# Designing a minibinder against L-rhamnose 1-epimerase

The target is L-rhamnose 1-epimerase from Actinomycetes.

Target sequence: MRHFCFQLQVKPGHFAAYRAAHAAVWPDMLKALQETGWHNYSIFMREDGLLIGYFEAEDLQANLDGMAATEVNARWQASMADHFVDLDVPVDQAFQYLDEVFNLDDQLGQS

Starting binder: SREEEEAIRRLKEAFREWEERGASPLDRELVYEILRNIRFLRRIGTERALRVAKEYYIKLRKYLPPV

In silico complex, binder last:
Amino acid sequence: MRHFCFQLQVKPGHFAAYRAAHAAVWPDMLKALQETGWHNYSIFMREDGLLIGYFEAEDLQANLDGMAATEVNARWQASMADHFVDLDVPVDQAFQYLDEVFNLDDQLGQS
Amino acid sequence: SREEEEAIRRLKEAFREWEERGASPLDRELVYEILRNIRFLRRIGTERALRVAKEYYIKLRKYLPPV
């Protein structure tokens, strides 16, 4: 199973709203994530609003295609958009995947 | 404005090309080009620029990990 990590910046003034939205994610959104193959999906938030997301997937594009086909994902993404669309966010704080530079199991030969 | 119209054109072209290639988030150059033009439109700040920027951000997010 492959490992993915990304970063994304929450707008200043939206940190509490973002946290509140994630305290009890919609049940049909949770089901969609489970059914489309997202494993160990965690989102971490630094105090200045930088998010670090981590998940595992067998086929990222299959996961994304599955989510893109659901109505609940369209509603979720629309509901979250205002937390991230900001005139002052640098491009390097916009959504981006991060390169994996170390994995213990890979180096132990346990892939 | 002229800058606004140019940014809208670049955004639509980059998004179309990205979609045609399979809408992969790993195509970093096209994803960054889309985001760059979205940010530029928001900096322009007209009602139209903000509307287009939000529309395309939502379209982009449909193909990225839910957050």
């Amino acid at each position: 199973m492959r490992h993915f990590c990304f970063q994304l910046q929450v707008k200043p003034g939206h940190f509490a709203a973002y946290r509140a939205a994630h305290a009890a994610v919609w049940p049909d959104m949770l089901k969609a994530l489970q059914e489309t193959g997202w494993h160990n999906y965690s989102i971490f938030m630094r105090e200045d609003g930088l998010l670090i997301g981590y998940f595992e997937a067998e086929d990222l594009q299959a996961n994304l295609d599955g989510m893109a086909a659901t109505e609940v994902n369209a509603r979720w993404q629309a509901s979250m958009a205002d937390h991230f669309v900001d005139l002052d966010v640098p491009v390097d704080q916009a959504f981006q995947y991060l390169d994996e530079v170390f994995n213990l199991d890979d180096q132990l030969g346990q892939s | 404005s002229r800058e606004e119209e140019e940014a809208i054109r670049r955004l639509k072209e980059a998004f179309r090309e990205w979609e045609e290639r399979g809408a992969s988030p790993l195509d970093r150059e096209l994803v960054y080009e889309i985001l760059r033009n979205i940010r530029f439109l928001r900096r322009i700040g007209t009602e139209r620029a903000l509307r287009v920027a939000k529309e395309y951000y939502i379209k982009l997010r449909k193909y990225l990990p839910p957050v």

All structures and binding effects here, however plausible, are computed rather than measured.

## 1. Lys62Leu

What happens when Lys62Leu removes a charge from the binder's third helix?

Prediction: Predicted binding is essentially unchanged, so the starting design remains the parent, the design each step builds on. Leucine trades contact with target Ala68 for Ala74, Gln77 and a backbone hydrogen bond to Asn73, while binder Lys54 loses its salt bridge to target Asp82. These changes may cancel.

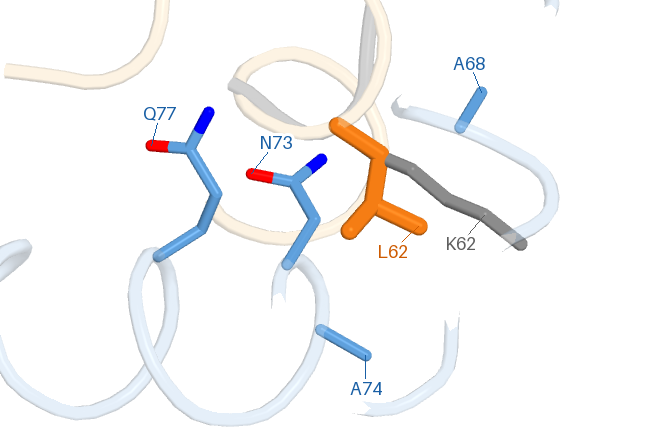
Lys62Leu, with the old side chain gray, the new one orange, and target Ala68, Asn73, Ala74 and Gln77 blue. Throughout, dashed lines are the polar contacts of just the one model drawn; some don't hold up in repeat predictions, and the text doesn't count them.

## 2. Arg42Lys

Does Arg42Lys, which keeps a positive charge on the second helix, matter?

Prediction: Predicted binding stays level, and the parent stands. Lysine still touches target Leu87, but leaves Val85 and sits near the similarly charged Lys11.

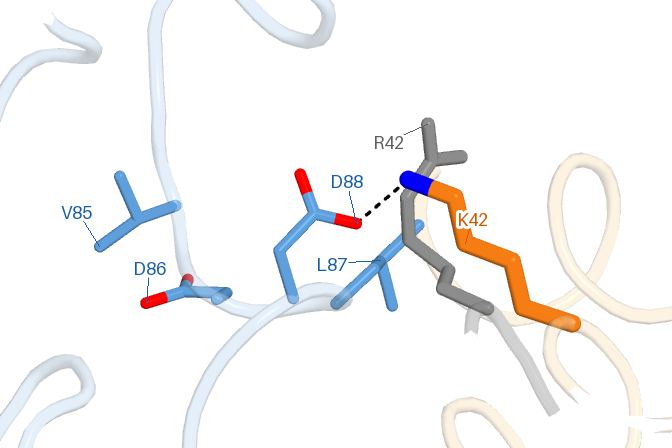
Arg42Lys beside target Val85, Asp86, Leu87 and Asp88.

## 3. Pro25Gln

What if Pro25Gln replaces a rigid loop residue with a flexible, polar one?

Prediction: The swap leaves predicted binding about the same and is not kept. Either residue rests against target Leu64 and Tyr97, though binder Leu26 loses contact with that tyrosine.

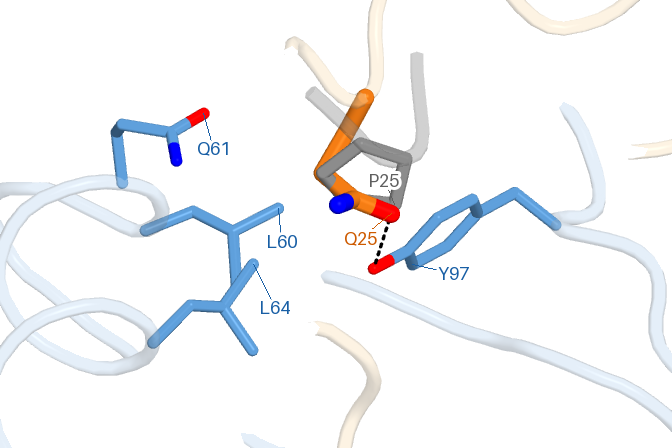
Pro25Gln with target Leu60, Gln61, Leu64 and Tyr97.

## 4. Tyr63Arg

How does Tyr63Arg, exchanging an aromatic ring for a charge on the third helix, fare?

Prediction: It is predicted to strengthen binding and gives a new parent. Tyrosine lies against target Ala68, whereas arginine only grazes Ala68 and Leu64. Elsewhere, binder Ile38 and Arg39 gain contact with target Leu87, so the benefit may be indirect.

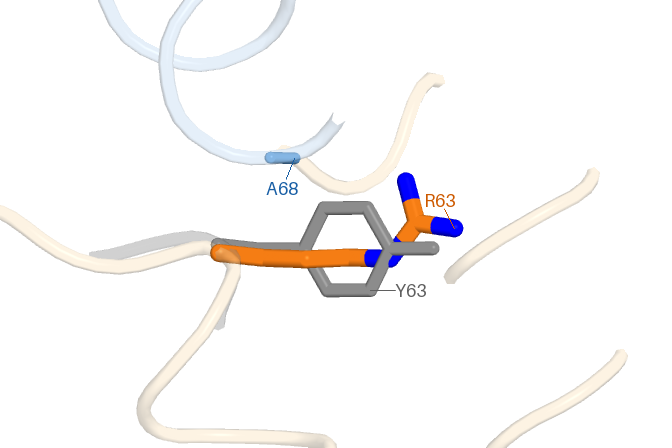
Tyr63Arg next to target Ala68.

## 5. Gly22Leu, Leu35Glu and Lys62Ser

What comes of combining Gly22Leu in a loop with Leu35Glu and Lys62Ser in the helices?

Prediction: Predicted binding is reduced, and the parent stays. Binder positions 22 and 62 lose their backbone hydrogen bonds to target Gln61 and Asn73, respectively. Binder Glu35 also puts a charge where leucine skims the target's nonpolar Leu87, Val91 and Ala94. Any of the three could be responsible.

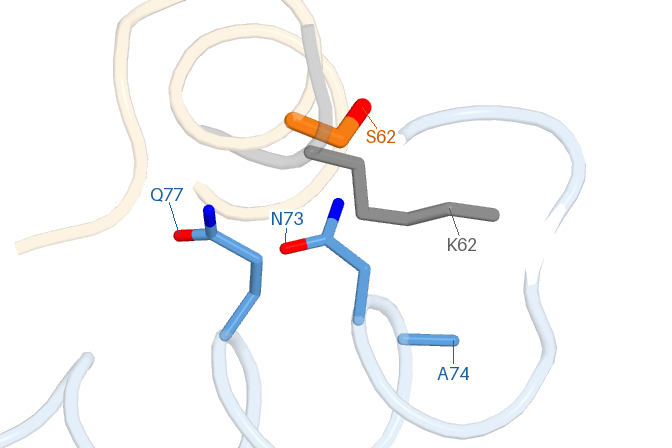
Lys62Ser with target Asn73, Ala74 and Gln77.

## 6. Arg42Lys

What does Arg42Lys do now that the parent carries Arg63?

Prediction: This time it is predicted to weaken binding and is dropped. In this parent, arginine forms a salt bridge with target Asp88; lysine instead hydrogen-bonds to the backbone of target Asp86. Binder Ile38 and Arg39 also lose target Leu87. A swap's effect can depend on its surroundings.

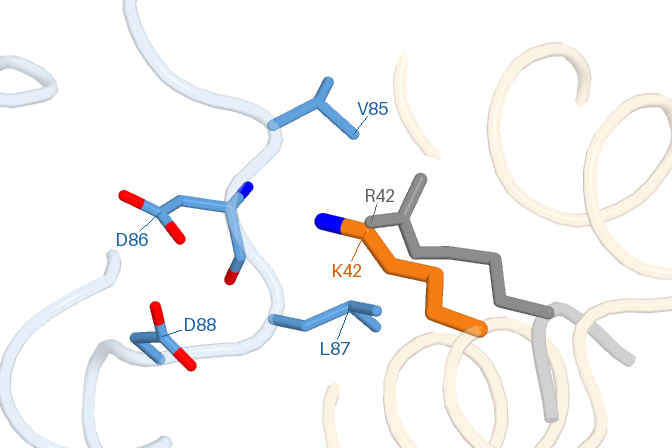
Arg42Lys alongside target residues Val85 through Asp88.

## 7. Ile38Val

And if Ile38Val trims one carbon from a second-helix side chain?

Prediction: Binding is predicted to weaken, so isoleucine stays. Valine still reaches target Leu87, while binder Leu26 loses target Leu60. The local contacts do not explain the result.

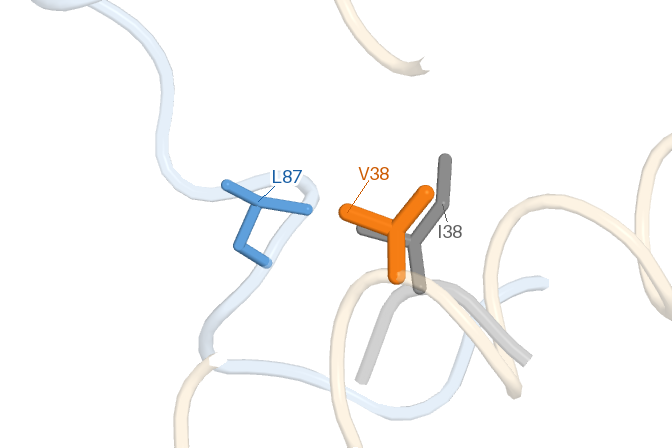
Ile38Val beside target Leu87.

## 8. Tyr57Ile, Arg61Phe and Leu64Phe

What follows when Tyr57Ile, Arg61Phe and Leu64Phe make the third helix and tail more hydrophobic?

Prediction: Predicted binding is greatly reduced, and the swaps are discarded. Binder Tyr57 hydrogen-bonds to target Asp86 and touches Leu87; isoleucine does neither. The phenylalanines meet target Phe84 and Phe95, but binder Ile38 and Arg42 lose target Leu87. A looser hold on that loop may matter, though no swap is isolated.

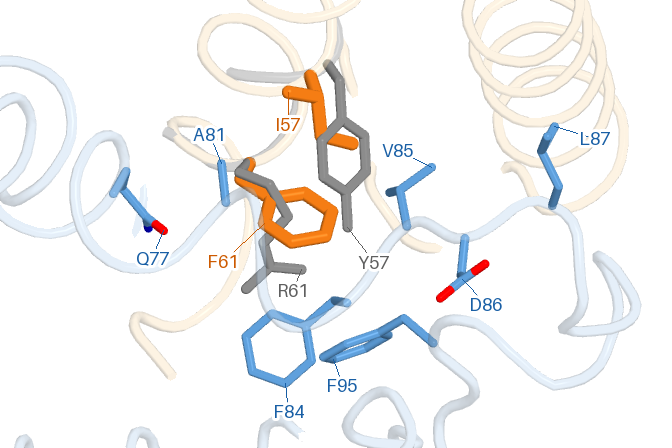
Tyr57Ile and Arg61Phe among target Gln77, Ala81, Phe84, Asp86 and Leu87.

## 9. Pro25Leu, Arg36Met and Tyr57Leu

How do Pro25Leu, Arg36Met and Tyr57Leu, spread over a loop and two helices, act together?

Prediction: They are predicted to impair binding severely and are not kept. In the parent, Pro25 meets target Leu64 and Tyr97, Arg36 brushes target Val91, and Tyr57 bonds to target Asp86. The variant cannot be placed reliably, so there are no new contacts to interpret.

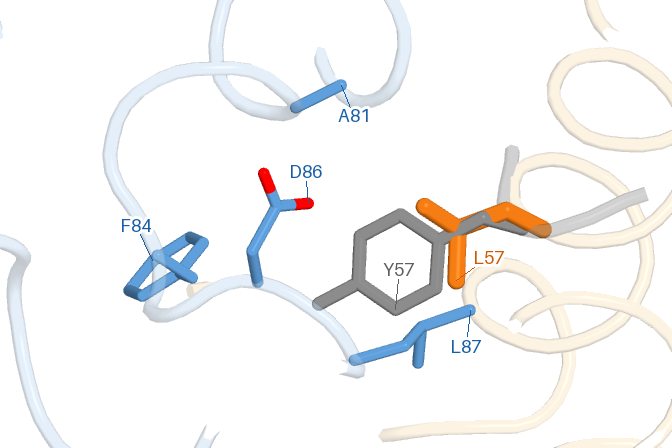
Tyr57Leu with target Ala81, Phe84, Asp86 and Leu87.

## 10. Ala23Glu

What does Ala23Glu do by adding a negative charge to a binder loop?

Prediction: It reduces predicted binding and is set aside. Alanine lightly touches target Gln61, whereas glutamate lies near target Asp65, suggesting repulsion. Binder Arg42 also loses its salt bridge to target Asp88.

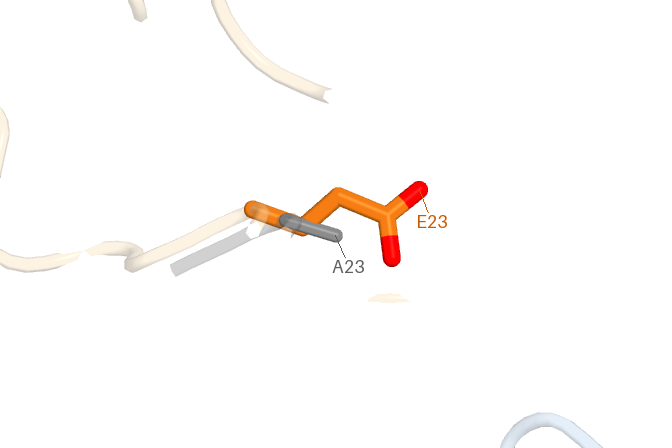
Ala23Glu, with no target residue close enough to be drawn.

## 11. Arg28Ile

What about Arg28Ile, which puts a branched hydrophobic residue early in the second helix?

Prediction: Predicted binding is sharply reduced, so arginine remains. Neither residue holds a steady target contact here, and the loss of binder Leu26's contact with target Leu60 hardly explains so large an effect. Arg28 does pair with target Asp99 in the starting design, so its charge may still matter.

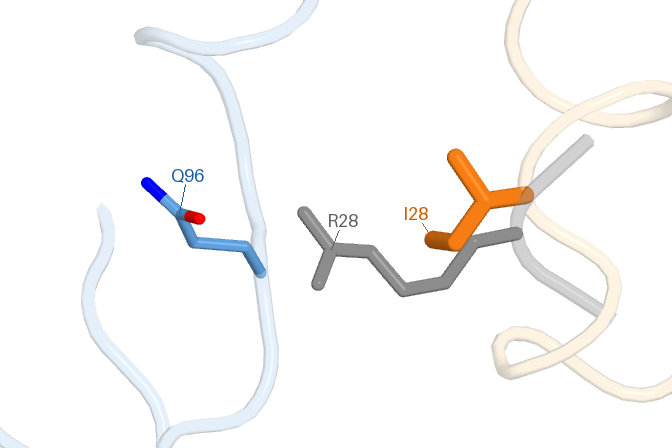
Arg28Ile near target Gln96.

## 12. Val31Tyr

What happens one turn further along, where Val31Tyr installs a larger side chain?

Prediction: Predicted binding is improved, and this design becomes the parent. Valine has no stable partner, but tyrosine hydrogen-bonds to the backbone of target Phe95, plausibly thanks to its reach and hydroxyl group. Binder Pro25, Tyr32 and Leu35 gain contacts with target Phe95, Asp92 and Val91, respectively, although Pro25 and Leu26 give up others.

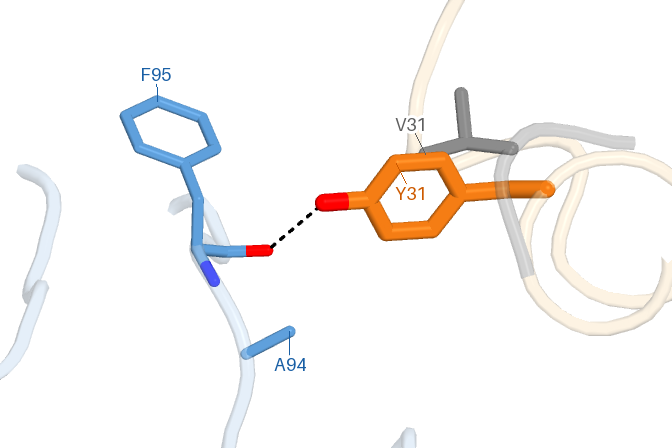
Val31Tyr beside target Ala94 and Phe95.

## 13. Ile38Tyr

How does another tyrosine on that helix, Ile38Tyr, fare?

Prediction: The swap is predicted to impair binding and is dropped. The side chain's contact shifts from target Leu87 to Val85, and binder Arg42 and Tyr57 lose their polar links to target Asp88 and Asp86. The bulky ring may disturb the fit against this loop.

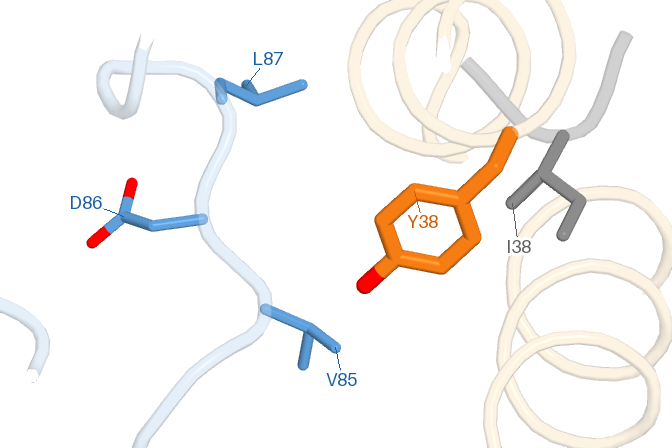
Ile38Tyr with target Val85, Asp86 and Leu87.

## 14. Tyr31Phe, Tyr57Leu and Arg61Met

What if Tyr31Phe, Tyr57Leu and Arg61Met make three helical side chains nonpolar?

Prediction: Binding is predicted to weaken greatly, and the parent stands. Without hydroxyls, binder positions 31 and 57 lose their hydrogen bonds to target Phe95 and Asp86. Methionine adds contacts with target Met80, Ala81 and Phe84, apparently without compensating. The individual effects cannot be separated.

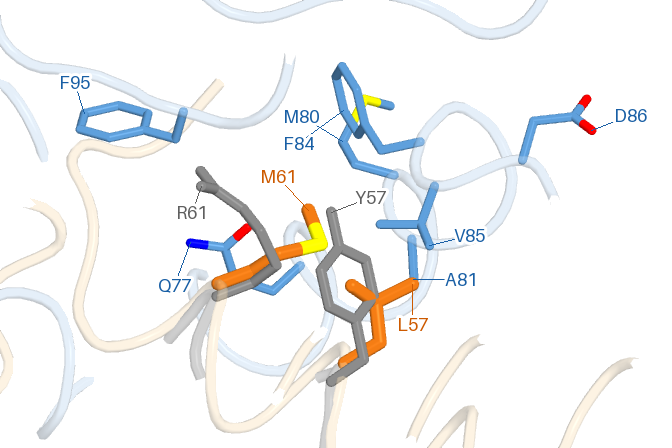
Arg61Met and Tyr57Leu among target Gln77, Met80, Ala81, Phe84 and Asp86.

## 15. Ile38Val, Arg42Lys and Lys62Arg

What do three conservative swaps, Ile38Val, Arg42Lys and Lys62Arg, add up to?

Prediction: Together they are predicted to improve binding, and all are carried forward. Val38 and Lys42 preserve contact with target Leu87, and the salt bridge to Asp88 survives. Binder Arg62 keeps target Ala74 and Gln77 and adds a backbone hydrogen bond to Asn73. The first two swaps each hurt an earlier parent, so Arg62, the presence of Tyr31 or the combination may make the difference.

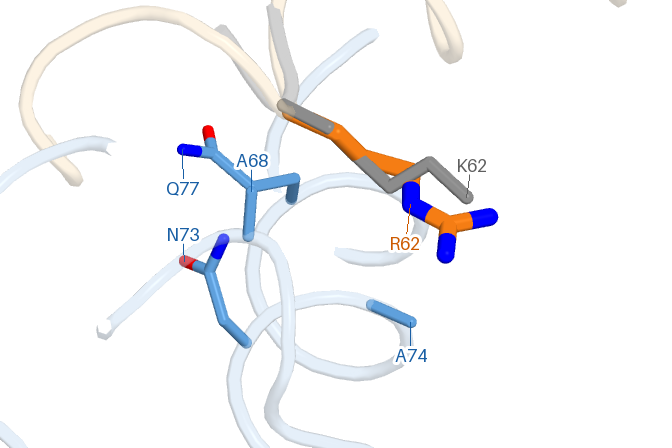
Lys62Arg with target Ala68, Asn73, Ala74 and Gln77.

## 16. Tyr31Arg, Arg36Pro and Tyr57Phe

Where do Tyr31Arg, Arg36Pro and Tyr57Phe, all in helices, take the design?

Prediction: Predicted binding is much reduced, and the swaps are rejected. No trustworthy bound arrangement emerges, so explanations are tentative. The hydroxyls that bond to target Phe95 and Asp86 are gone, and proline may disrupt the second helix.

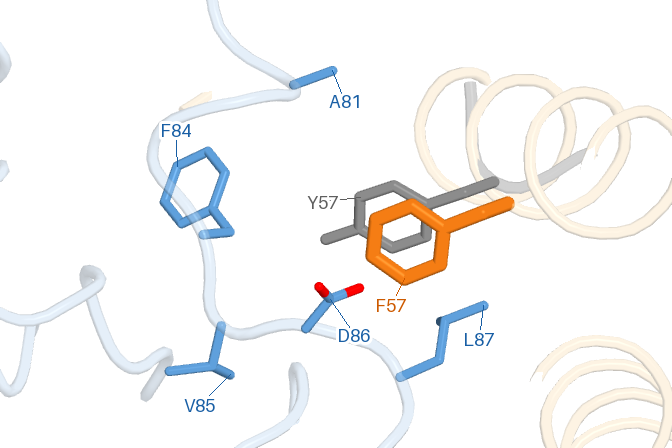
Tyr57Phe near target Ala81, Phe84, Val85, Asp86 and Leu87.

## What the target wants from a binder

The best design comes from step 15 and carries Val31Tyr, Ile38Val, Arg42Lys, Lys62Arg and Tyr63Arg. Its predicted binding is greatly improved over the start, and its interface is modelled with confidence.

Final binder: SREEEEAIRRLKEAFREWEERGASPLDRELYYEILRNVRFLKRIGTERALRVAKEYYIKLRRRLPPV

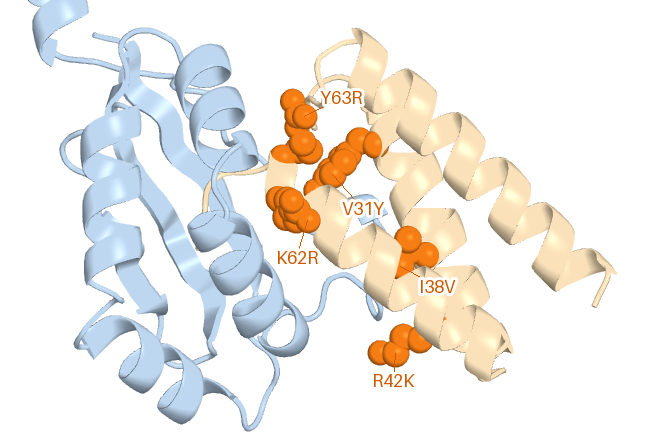
The final complex, with the target pale blue, the binder pale orange and side chains that differ from the start as orange spheres.

The predictions favor a binder that combines hydrophobic contact with well-placed polar groups. The binder's tail, Leu64 to Val67, nestles among target residues including Phe6, Trp38, Phe55 and Phe95, while its backbone bonds to target Tyr18, His22, Tyr41 and Gln77. Its last three residues are never varied, so their importance is inferred from contacts alone.

On the helices, the predictions favor tyrosine at binder position 31, reaching the backbone of target Phe95. They seem to favor it at 57 too, facing target Asp86: every design replacing it fares far worse, though always alongside other swaps. Target Leu87 and Asp88 suit a modest aliphatic residue at binder position 38 and a positive one at 42. Arginines at 61 to 63 line the target surface from Asp65 to Gln77, with Arg63 forming a salt bridge to Asp65 in the final model.

The predictions argue against glutamate at binder position 23, isoleucine at 28, a bulky ring at 38, and trading several polar interface groups for hydrophobic ones at once.